A helical glutamate, ringed by hydrogen-bonding groups of the antibody, was the most distinctive residue of the site studied here. The target was a helix-hairpin-helix domain-containing protein from Thermodesulfobacteriota, possibly a single domain of it, and the binder was an antibody Fv. All structures and binding outcomes described here were computed, and none was measured.

Target sequence: MPAAWAAQEAGTQQAATERLNLNTATVEQLMTLKGIGEVTARAIVDYREQNGPFRAVDDLLQVRGIGEKKLEALRPFVTVE

Starting Fv: VH: DVQLVESGGGLVQPGGSRKLSCSASGFISSFSILHWVRQAPEKGLEWVAYIRKISGNIYYADTVKGRFTISRDDPKNTLFLQMTSLRSEDTAMYYCVRQDLLYVSNLRFFWGQGTTLTVSS VL: DIVMTQATSSVPVTPGESVSISCRSSKSLLSSDGNNLLYWFLQRPGQSPQLLIYRASNRASGVPDRFSGSGSGTAFTLTISRLEAEDVGVYYCMQSFGSPKTFGAGTKLELK

Predicted starting complex, target first:
Amino acid sequence: MPAAWAAQEAGTQQAATERLNLNTATVEQLMTLKGIGEVTARAIVDYREQNGPFRAVDDLLQVRGIGEKKLEALRPFVTVE
Amino acid sequence: DVQLVESGGGLVQPGGSRKLSCSASGFISSFSILHWVRQAPEKGLEWVAYIRKISGNIYYADTVKGRFTISRDDPKNTLFLQMTSLRSEDTAMYYCVRQDLLYVSNLRFFWGQGTTLTVSS
Amino acid sequence: DIVMTQATSSVPVTPGESVSISCRSSKSLLSSDGNNLLYWFLQRPGQSPQLLIYRASNRASGVPDRFSGSGSGTAFTLTISRLEAEDVGVYYCMQSFGSPKTFGAGTKLELK
């Protein structure tokens, strides 16, 4: 009889404070965020590659396509650490 | 454990309507994408639709656009696929799929057991 | 739509051998962050699909190390070293670079 593989680990309960790290998030992960399409997600990655890691979430204002309204929508879902 | 359970399949006549449901046991991350994927008998996988949880952005395959509507009820942890104007080529096993994108190093993809829709006279 | 091509539909196999499965895309799947948005799934007989490999080369949790993914851009390979009998089933590649998401037609591994 063939042995079954170990079951893939079930998801853990997510705390309300879980956030994507702006300094490690992939384009695919960033595109889960409201108002962040492929172009803006690439702009976030480009920014950190060109200017070094984000030091604060507010640094997102330096990214093309992210203004204050979009920053406030993103704030609950992102972190720099 | 996270389990996904699809329901609502069965036999439907061409031109008919049907609503599929997918109930999740356990927590669905805000960074999830919820998909419907189908598989016709003895055929490959065909992506049908998805909805992103945070943004609510919805996309459909061209083969179902205008006939199918994906939706969710977050308090009930339930994903839906409303199907109208059904055709024989919509006959398939329909899978509910959760793509969890929270972690870079441990990306997860969970599939339900599926529910069978048969569209036949 | 990005077309995913798995040129081989079926491969008869013997436990213990190494097997490679190819997948090609009509468009590069390489994202600006250096990740290839390519996934491999296994569907064993009578079961739902399960994730094997994400982002072309990363094994999902619980997947044995005899499975490895490689490739970039438009050409990808899933390799199974020291194949075991429970590895039979249909292997699908899927791209997540564009919308709609699209799958290859599948490659079936079956015992000789």
């Amino acid at each position: 009889m063939p042995a079954a593989w170990a079951a893939q680990e079930a998801g853990t309960q997510q705390a309300a404070t879980e956030r994507l790290n702006l300094n490690t998030a992939t384009v695919e992960q960033l595109m889960t965020l409201k108002g962040i399409g492929e172009v803006t997600a690439r702009a976030i990655v480009d920014y950190r590659e060109q200017n070094g890691p984000f030091r604060a979430v507010d640094d997102l204002l330096q990214v093309r396509g992210i203004g204050e309204k979009k920053l406030e929508a993103l704030r609950p879902f992102v972190t720099v650490e | 454990d996270v389990q996904l359970v699809e329901s609502g399949g069965g036999l439907v006549q061409p031109g008919g309507s049907r609503k599929l449901s997918c109930s999740a046991s356990g927590f669905i991350s805000s960074f999830s994408i919820l998909h419907w994927v189908r598989q016709a008998p003895e055929k490959g996988l065909e992506w049908v639709a998805y909805i992103r949880k945070i943004s609510g952005n919805i996309y459909y395959a061209d083969t179902v656009k205008g006939r199918f509507t994906i939706s969710r009820d977050d308090p009930k942890n339930t994903l839906f696929l409303q199907m109208t104007s059904l055709r024989s080529e919509d006959t398939a096993m329909y899978y509910c799929v959760r793509q969890d994108l929270l972690y870079v190093s441990n990306l997860r993809f969970f599939w339900g057991q599926g529910t069978t829709l048969t569209v036949s006279s | 739509d990005i077309v995913m091509t798995q040129a081989t539909s079926s491969v008869p196999v013997t436990p213990g051998e190494s097997v490679s499965i190819s997948c090609r895309s009509s468009k590069s799947l390489l994202s600006s962050d250096g990740n290839n948005l390519l996934y491999w799934f296994l569907q064993r007989p009578g079961q739902s699909p399960q994730l094997l490999i994400y982002r072309a080369s990363n094994r999902a949790s619980g997947v044995p190390d005899r499975f490895s993914g490689s490739g970039s851009g438009t050409a990808f390979t899933l390799t199974i070293s020291r194949l075991e009998a429970e590895d039979v089933g249909v292997y699908y590649c899927m791209q997540s670079f564009g919308s709609p998401k699209t799958f290859g037609a599948g490659t079936k591994l079956e015992l000789k």

Numbering is sequential along each chain, and residues without a heavy-chain or light-chain label belong to the target. The glutamate, E28, accepted hydrogen bonds from heavy-chain Q99 and light-chain Y39 and S96. Each variant was built on the working design, meaning the best so far, and compared with it.

The first variant combined heavy-chain F109R, at a CDR-H3 position without stable target contact, with light-chain Y39K, which removed a hydroxyl bonded to E28. It looked like a worse binder in the prediction and was dropped. No reliable binding geometry emerged, so neither mutation could be singled out.

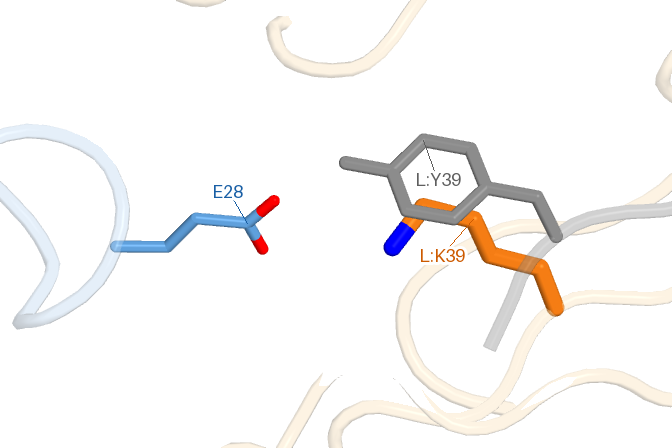
Light-chain Y39K beside E28, with the old side chain in gray, the new one in orange and target residues in blue. Each close-up shows one of several predicted models, with close polar atoms joined by dashes; some don't hold up in repeat predictions, and the text doesn't count them.

Heavy-chain N106D was paired with light-chain D33G. The asparagine had grazed E9, while the CDR-L1 aspartate lay against T26 and V27 and hydrogen-bonded to the V27 backbone. After these mutations, predicted affinity fell, and both were discarded. The complex was again uncertain; losing the aspartate or placing an acid near E9 could each have contributed.

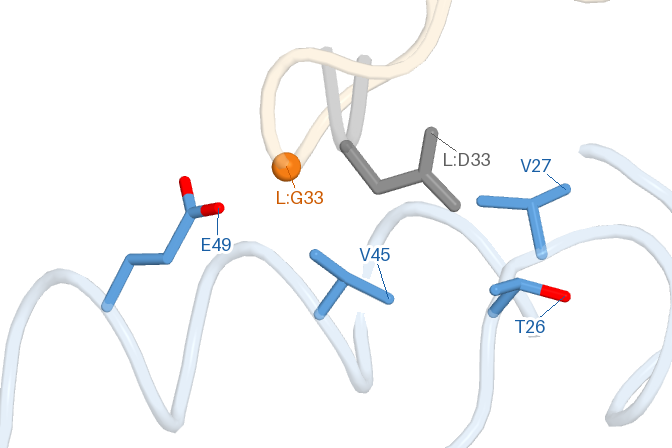
Light-chain D33G with T26, V27, V45 and E49.

Heavy-chain R108F replaced an arginine that brushed E9 and T12, and light-chain Y39N accompanied it at the E28 contact. Together they rendered the modelled binder neither more nor less potent, and were not kept. Neither new residue held a stable contact, although heavy-chain S30 gained a hydrogen bond to E18. The tyrosine's bond was apparently dispensable in this combination.

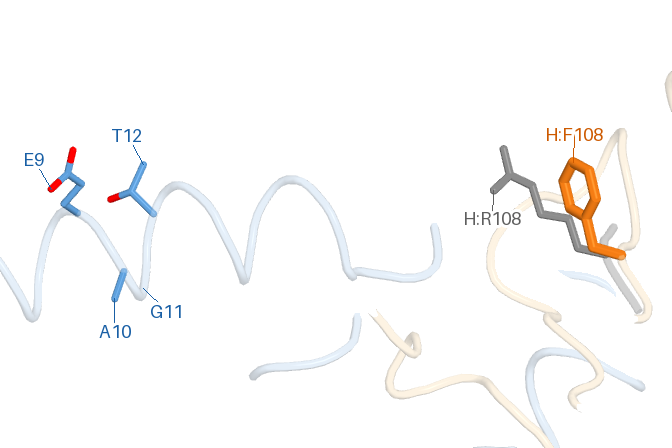
Heavy-chain R108F with E9, A10, G11 and T12.

Light-chain S31E changed a CDR-L1 serine that only skimmed V27. The variant looked like a better binder in the model and became the working design. The binder shifted, and the glutamate rested against V27 and formed a salt bridge with R42. Its length and charge probably suited this helical face well enough to outweigh repulsion from nearby E38.

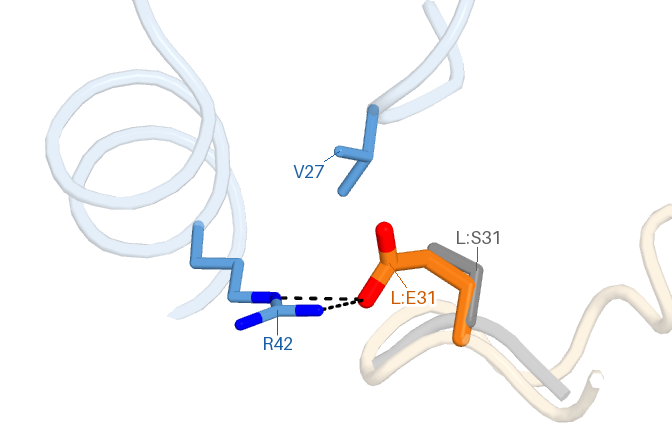
Light-chain S31E with V27 and R42.

Heavy-chain S30L altered a CDR-H1 serine in marginal contact with E18. After this mutation, computed affinity was about level, and the working design stood. The leucine lay against E18 and bonded to it through its backbone. Other heavy-chain contacts formed with M31, T32 and K34, but light-chain contacts with T26 and R42 were lost, perhaps cancelling the benefit.

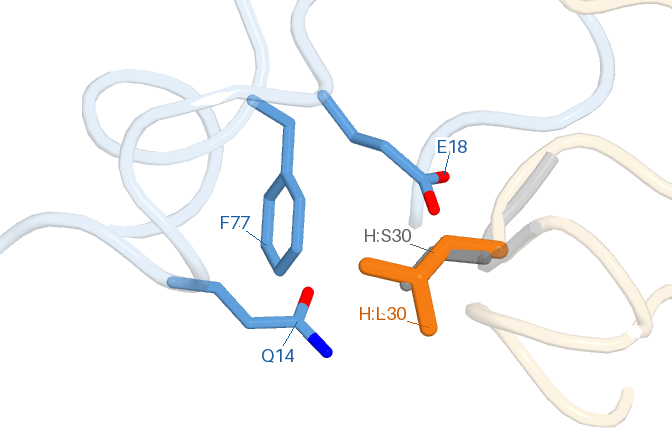
Heavy-chain S30L with Q14, E18 and F77.

Light-chain F97R replaced a CDR-L3 phenylalanine at the fringe of R42. It left predicted potency essentially unchanged and was not adopted. The arginine brought a like charge close to R42, while heavy-chain R52 regained a hydrogen bond to the M31 backbone, present in the starting design. Any repulsion was presumably small or offset.

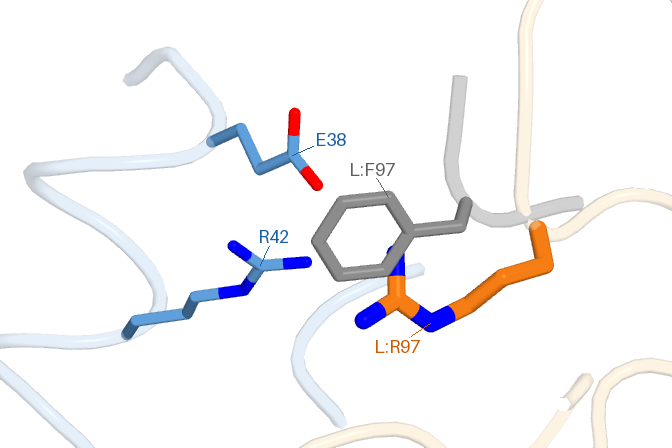
Light-chain F97R with E38 and R42.

Heavy-chain Y103R exchanged a CDR-H3 tyrosine that scarcely reached Q29. The modelled variant looked neither better nor worse and was set aside. The arginine was equally peripheral, suggesting that this side chain contributed little. Elsewhere, heavy-chain R52 again bonded to M31, and light-chain S32 left R42.

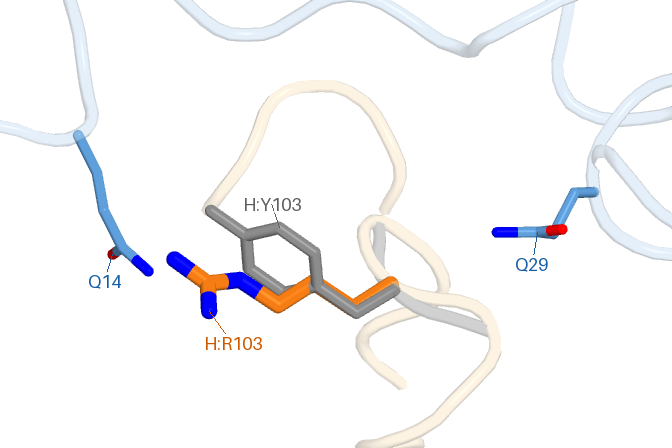
Heavy-chain Y103R with Q14 and Q29.

Light-chain S32Y and S96L replaced serines that had, respectively, rested on R42 and hydrogen-bonded to E28. After both, predicted affinity remained at parity, so neither was retained. In a shifted complex, the tyrosine spread across R42, V45 and D46 and bonded to D46, whereas the leucine hardly met E28. A gain on the helix may have balanced the lost bond to the glutamate.

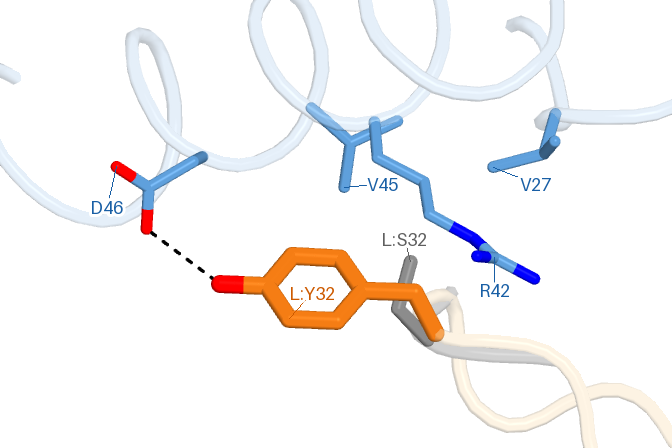
Light-chain S32Y with V27, R42, V45 and D46.

Heavy-chain L101I was combined with light-chain Y39K. The CDR-H3 leucine had contacted E28 and T32 and made a backbone hydrogen bond to Q29; the tyrosine had bonded to E28. The pair rendered the binder less potent in the prediction and was rejected. The isoleucine preserved the leucine's contacts and added packing against Q29, but the binder moved and heavy-chain F31 left L33. Despite its complementary charge, the lysine made only glancing contact with E28.

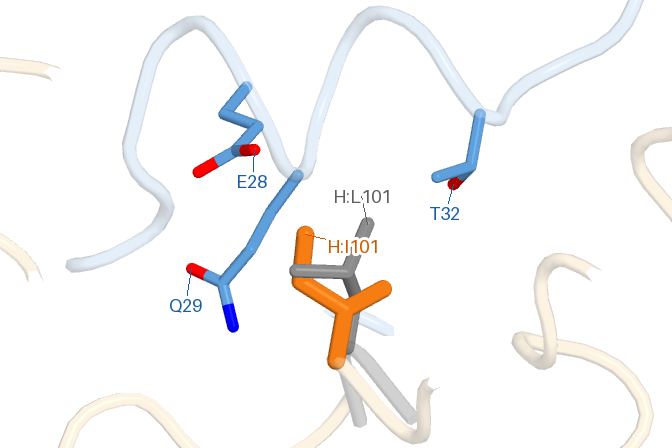
Heavy-chain L101I with E28, Q29 and T32, the old binder superimposed on the new pose.

Heavy-chain L101I was then made alone, at the same leucine beside E28, Q29 and T32. This variant looked comparable to the working design in the model and was not kept. The backbone bond to Q29 survived, and heavy-chain I33 took over the T32 contact as the binder shifted, although heavy-chain F31 left L33 and heavy-chain Q99 lost its bond to E28. The isoleucine's neutrality implicated light-chain Y39K in the preceding loss. Since asparagine had been tolerated there in another pairing, accommodating lysine may have cost more than removing tyrosine.

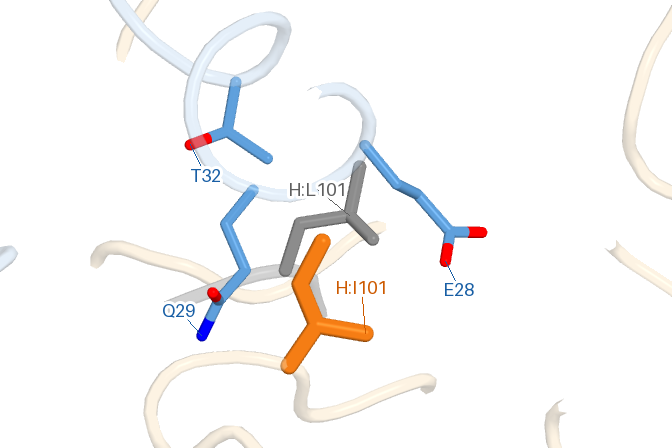
Heavy-chain L101I with E28, Q29 and T32.

Light-chain D33N substituted an amide for the aspartate, which now contacted T26, V27 and V45 and still bonded to the V27 backbone. After this mutation, predicted affinity dropped sharply, and the aspartate stayed. No dependable complex was obtained. Asparagine has nearly the same shape, so the carboxylate itself probably mattered, perhaps through its charge near R48 or as an acceptor for the backbone NH.

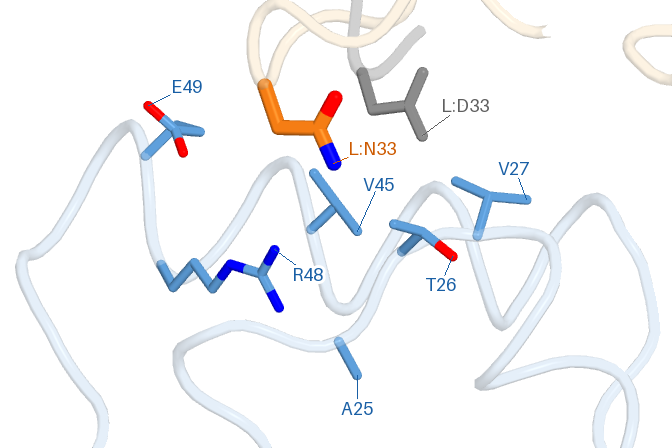
Light-chain D33N with A25, T26, V27, V45, R48 and E49.

Light-chain D33L placed a hydrophobic side chain at that same position against T26, V27 and V45. It rendered the modelled binder far less potent and was discarded. The binding geometry was again unresolved. Nonpolar bulk apparently could not replace the carboxylate, consistent with the asparagine and glycine variants.

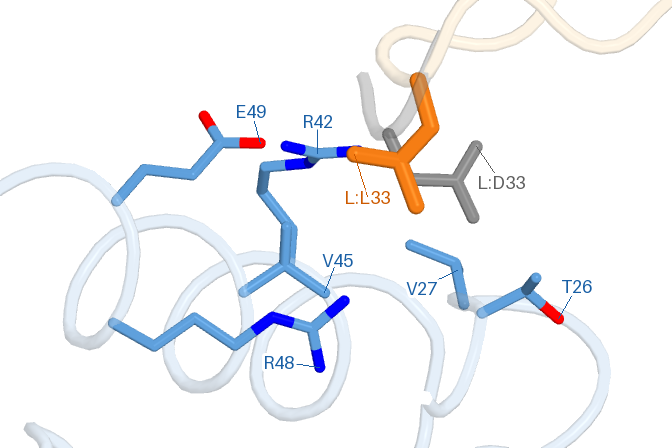
Light-chain D33L with T26, V27, R42, V45, R48 and E49.

Heavy-chain S30L returned alongside heavy-chain R52N. The serine had grazed E18, and the CDR-H2 arginine had leaned on M31 without a hydrogen bond. The variant looked like a far better binder in the prediction and became the working design. The leucine again engaged E18, and the asparagine bonded to the M31 backbone. Heavy-chain I33 and S55 reached T32 and K34, and light-chain E31 settled against R42 and away from E38, while heavy-chain L101 left T32 and light-chain S32 left R42.

Because the leucine alone had been neutral, the gain seemed to need the asparagine, although that mutation was never tested separately. Arginine had made the same backbone bond without benefit, so a shorter, uncharged donor may simply have fitted better near K34.

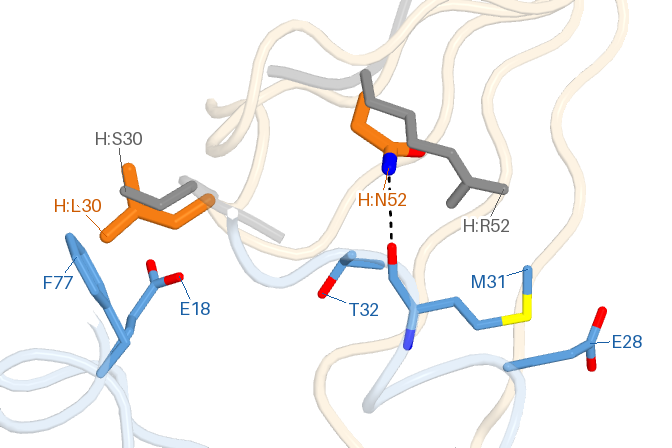
Heavy-chain S30L and R52N with E18, E28, M31, T32 and F77.

Heavy-chain L30N replaced the new leucine lying against E18. After this mutation, computed affinity declined, and the leucine was retained. The backbone bond persisted, but the packing on E18 disappeared, as did the contact of heavy-chain S55 with K34. The nonpolar side chain therefore appeared useful in this background.

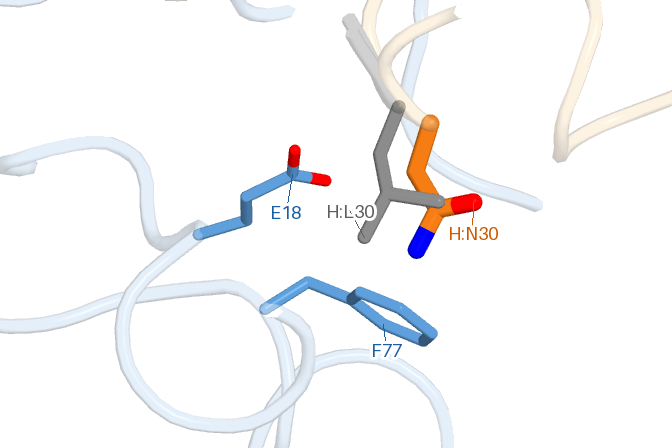
Heavy-chain L30N with E18 and F77.

Heavy-chain I54L, at a CDR-H2 residue touching F77, was paired with light-chain P100T, at a CDR-L3 position without lasting target contact. Together they rendered the binder more potent in the prediction and were carried forward. The leucine reached both L33 and F77, whereas the threonine still made no stable contact. Fuller coverage of this hydrophobic patch was a plausible cause, but an indirect effect of removing the proline could not be excluded.

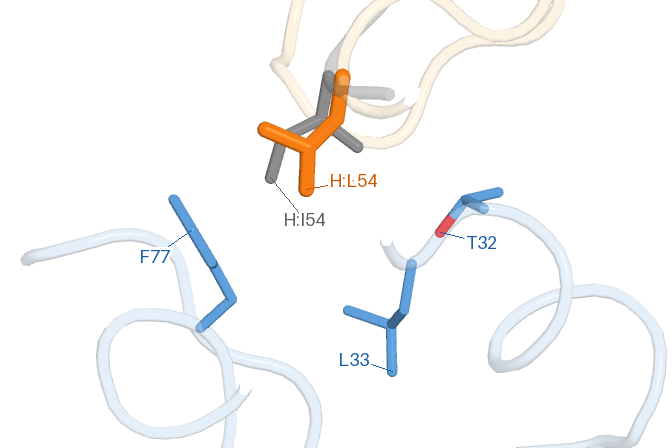
Heavy-chain I54L with T32, L33 and F77.

This variant was the best overall, carrying heavy-chain S30L, R52N and I54L and light-chain S31E and P100T. It was predicted to bind far better than the starting Fv, with a confidently modelled interface in which light-chain D33 formed a salt bridge with R48.

Final Fv: VH: DVQLVESGGGLVQPGGSRKLSCSASGFISLFSILHWVRQAPEKGLEWVAYINKLSGNIYYADTVKGRFTISRDDPKNTLFLQMTSLRSEDTAMYYCVRQDLLYVSNLRFFWGQGTTLTVSS VL: DIVMTQATSSVPVTPGESVSISCRSSKSLLESDGNNLLYWFLQRPGQSPQLLIYRASNRASGVPDRFSGSGSGTAFTLTISRLEAEDVGVYYCMQSFGSTKTFGAGTKLELK

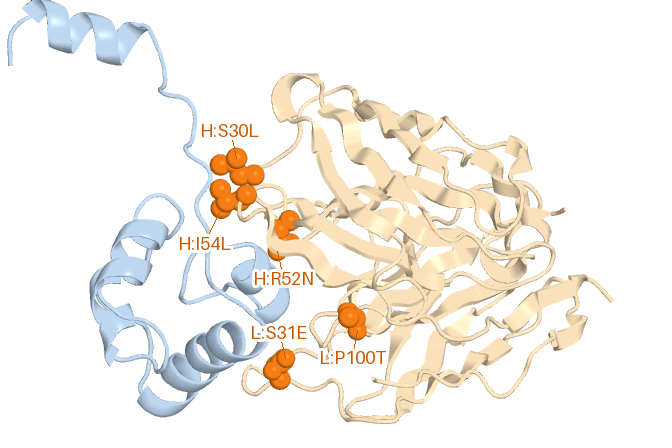
The final complex, with the target in pale blue, the binder in pale orange and side chains differing from the start as orange spheres.

The predictions favored acidic side chains facing the target's helical arginines: glutamate at light-chain 31 for R42 and, above all, aspartate at light-chain 33 near R48. They favored nonpolar cover for the E18, L20, L33 and F77 region, supplied by heavy-chain L30, F31 and L54, together with a short, neutral donor at heavy-chain 52 for the M31 backbone. At the centre, heavy-chain Q99 and light-chain Y39 and S96 bonded to E28, though these bonds could individually be traded, while the backbone of heavy-chain L101 and L102 held Q29. The changes to avoid were loss of the light-chain 33 carboxylate, asparagine in place of heavy-chain L30 and, probably, lysine at light-chain 39. Arginines added at the interface rim brought no predicted benefit.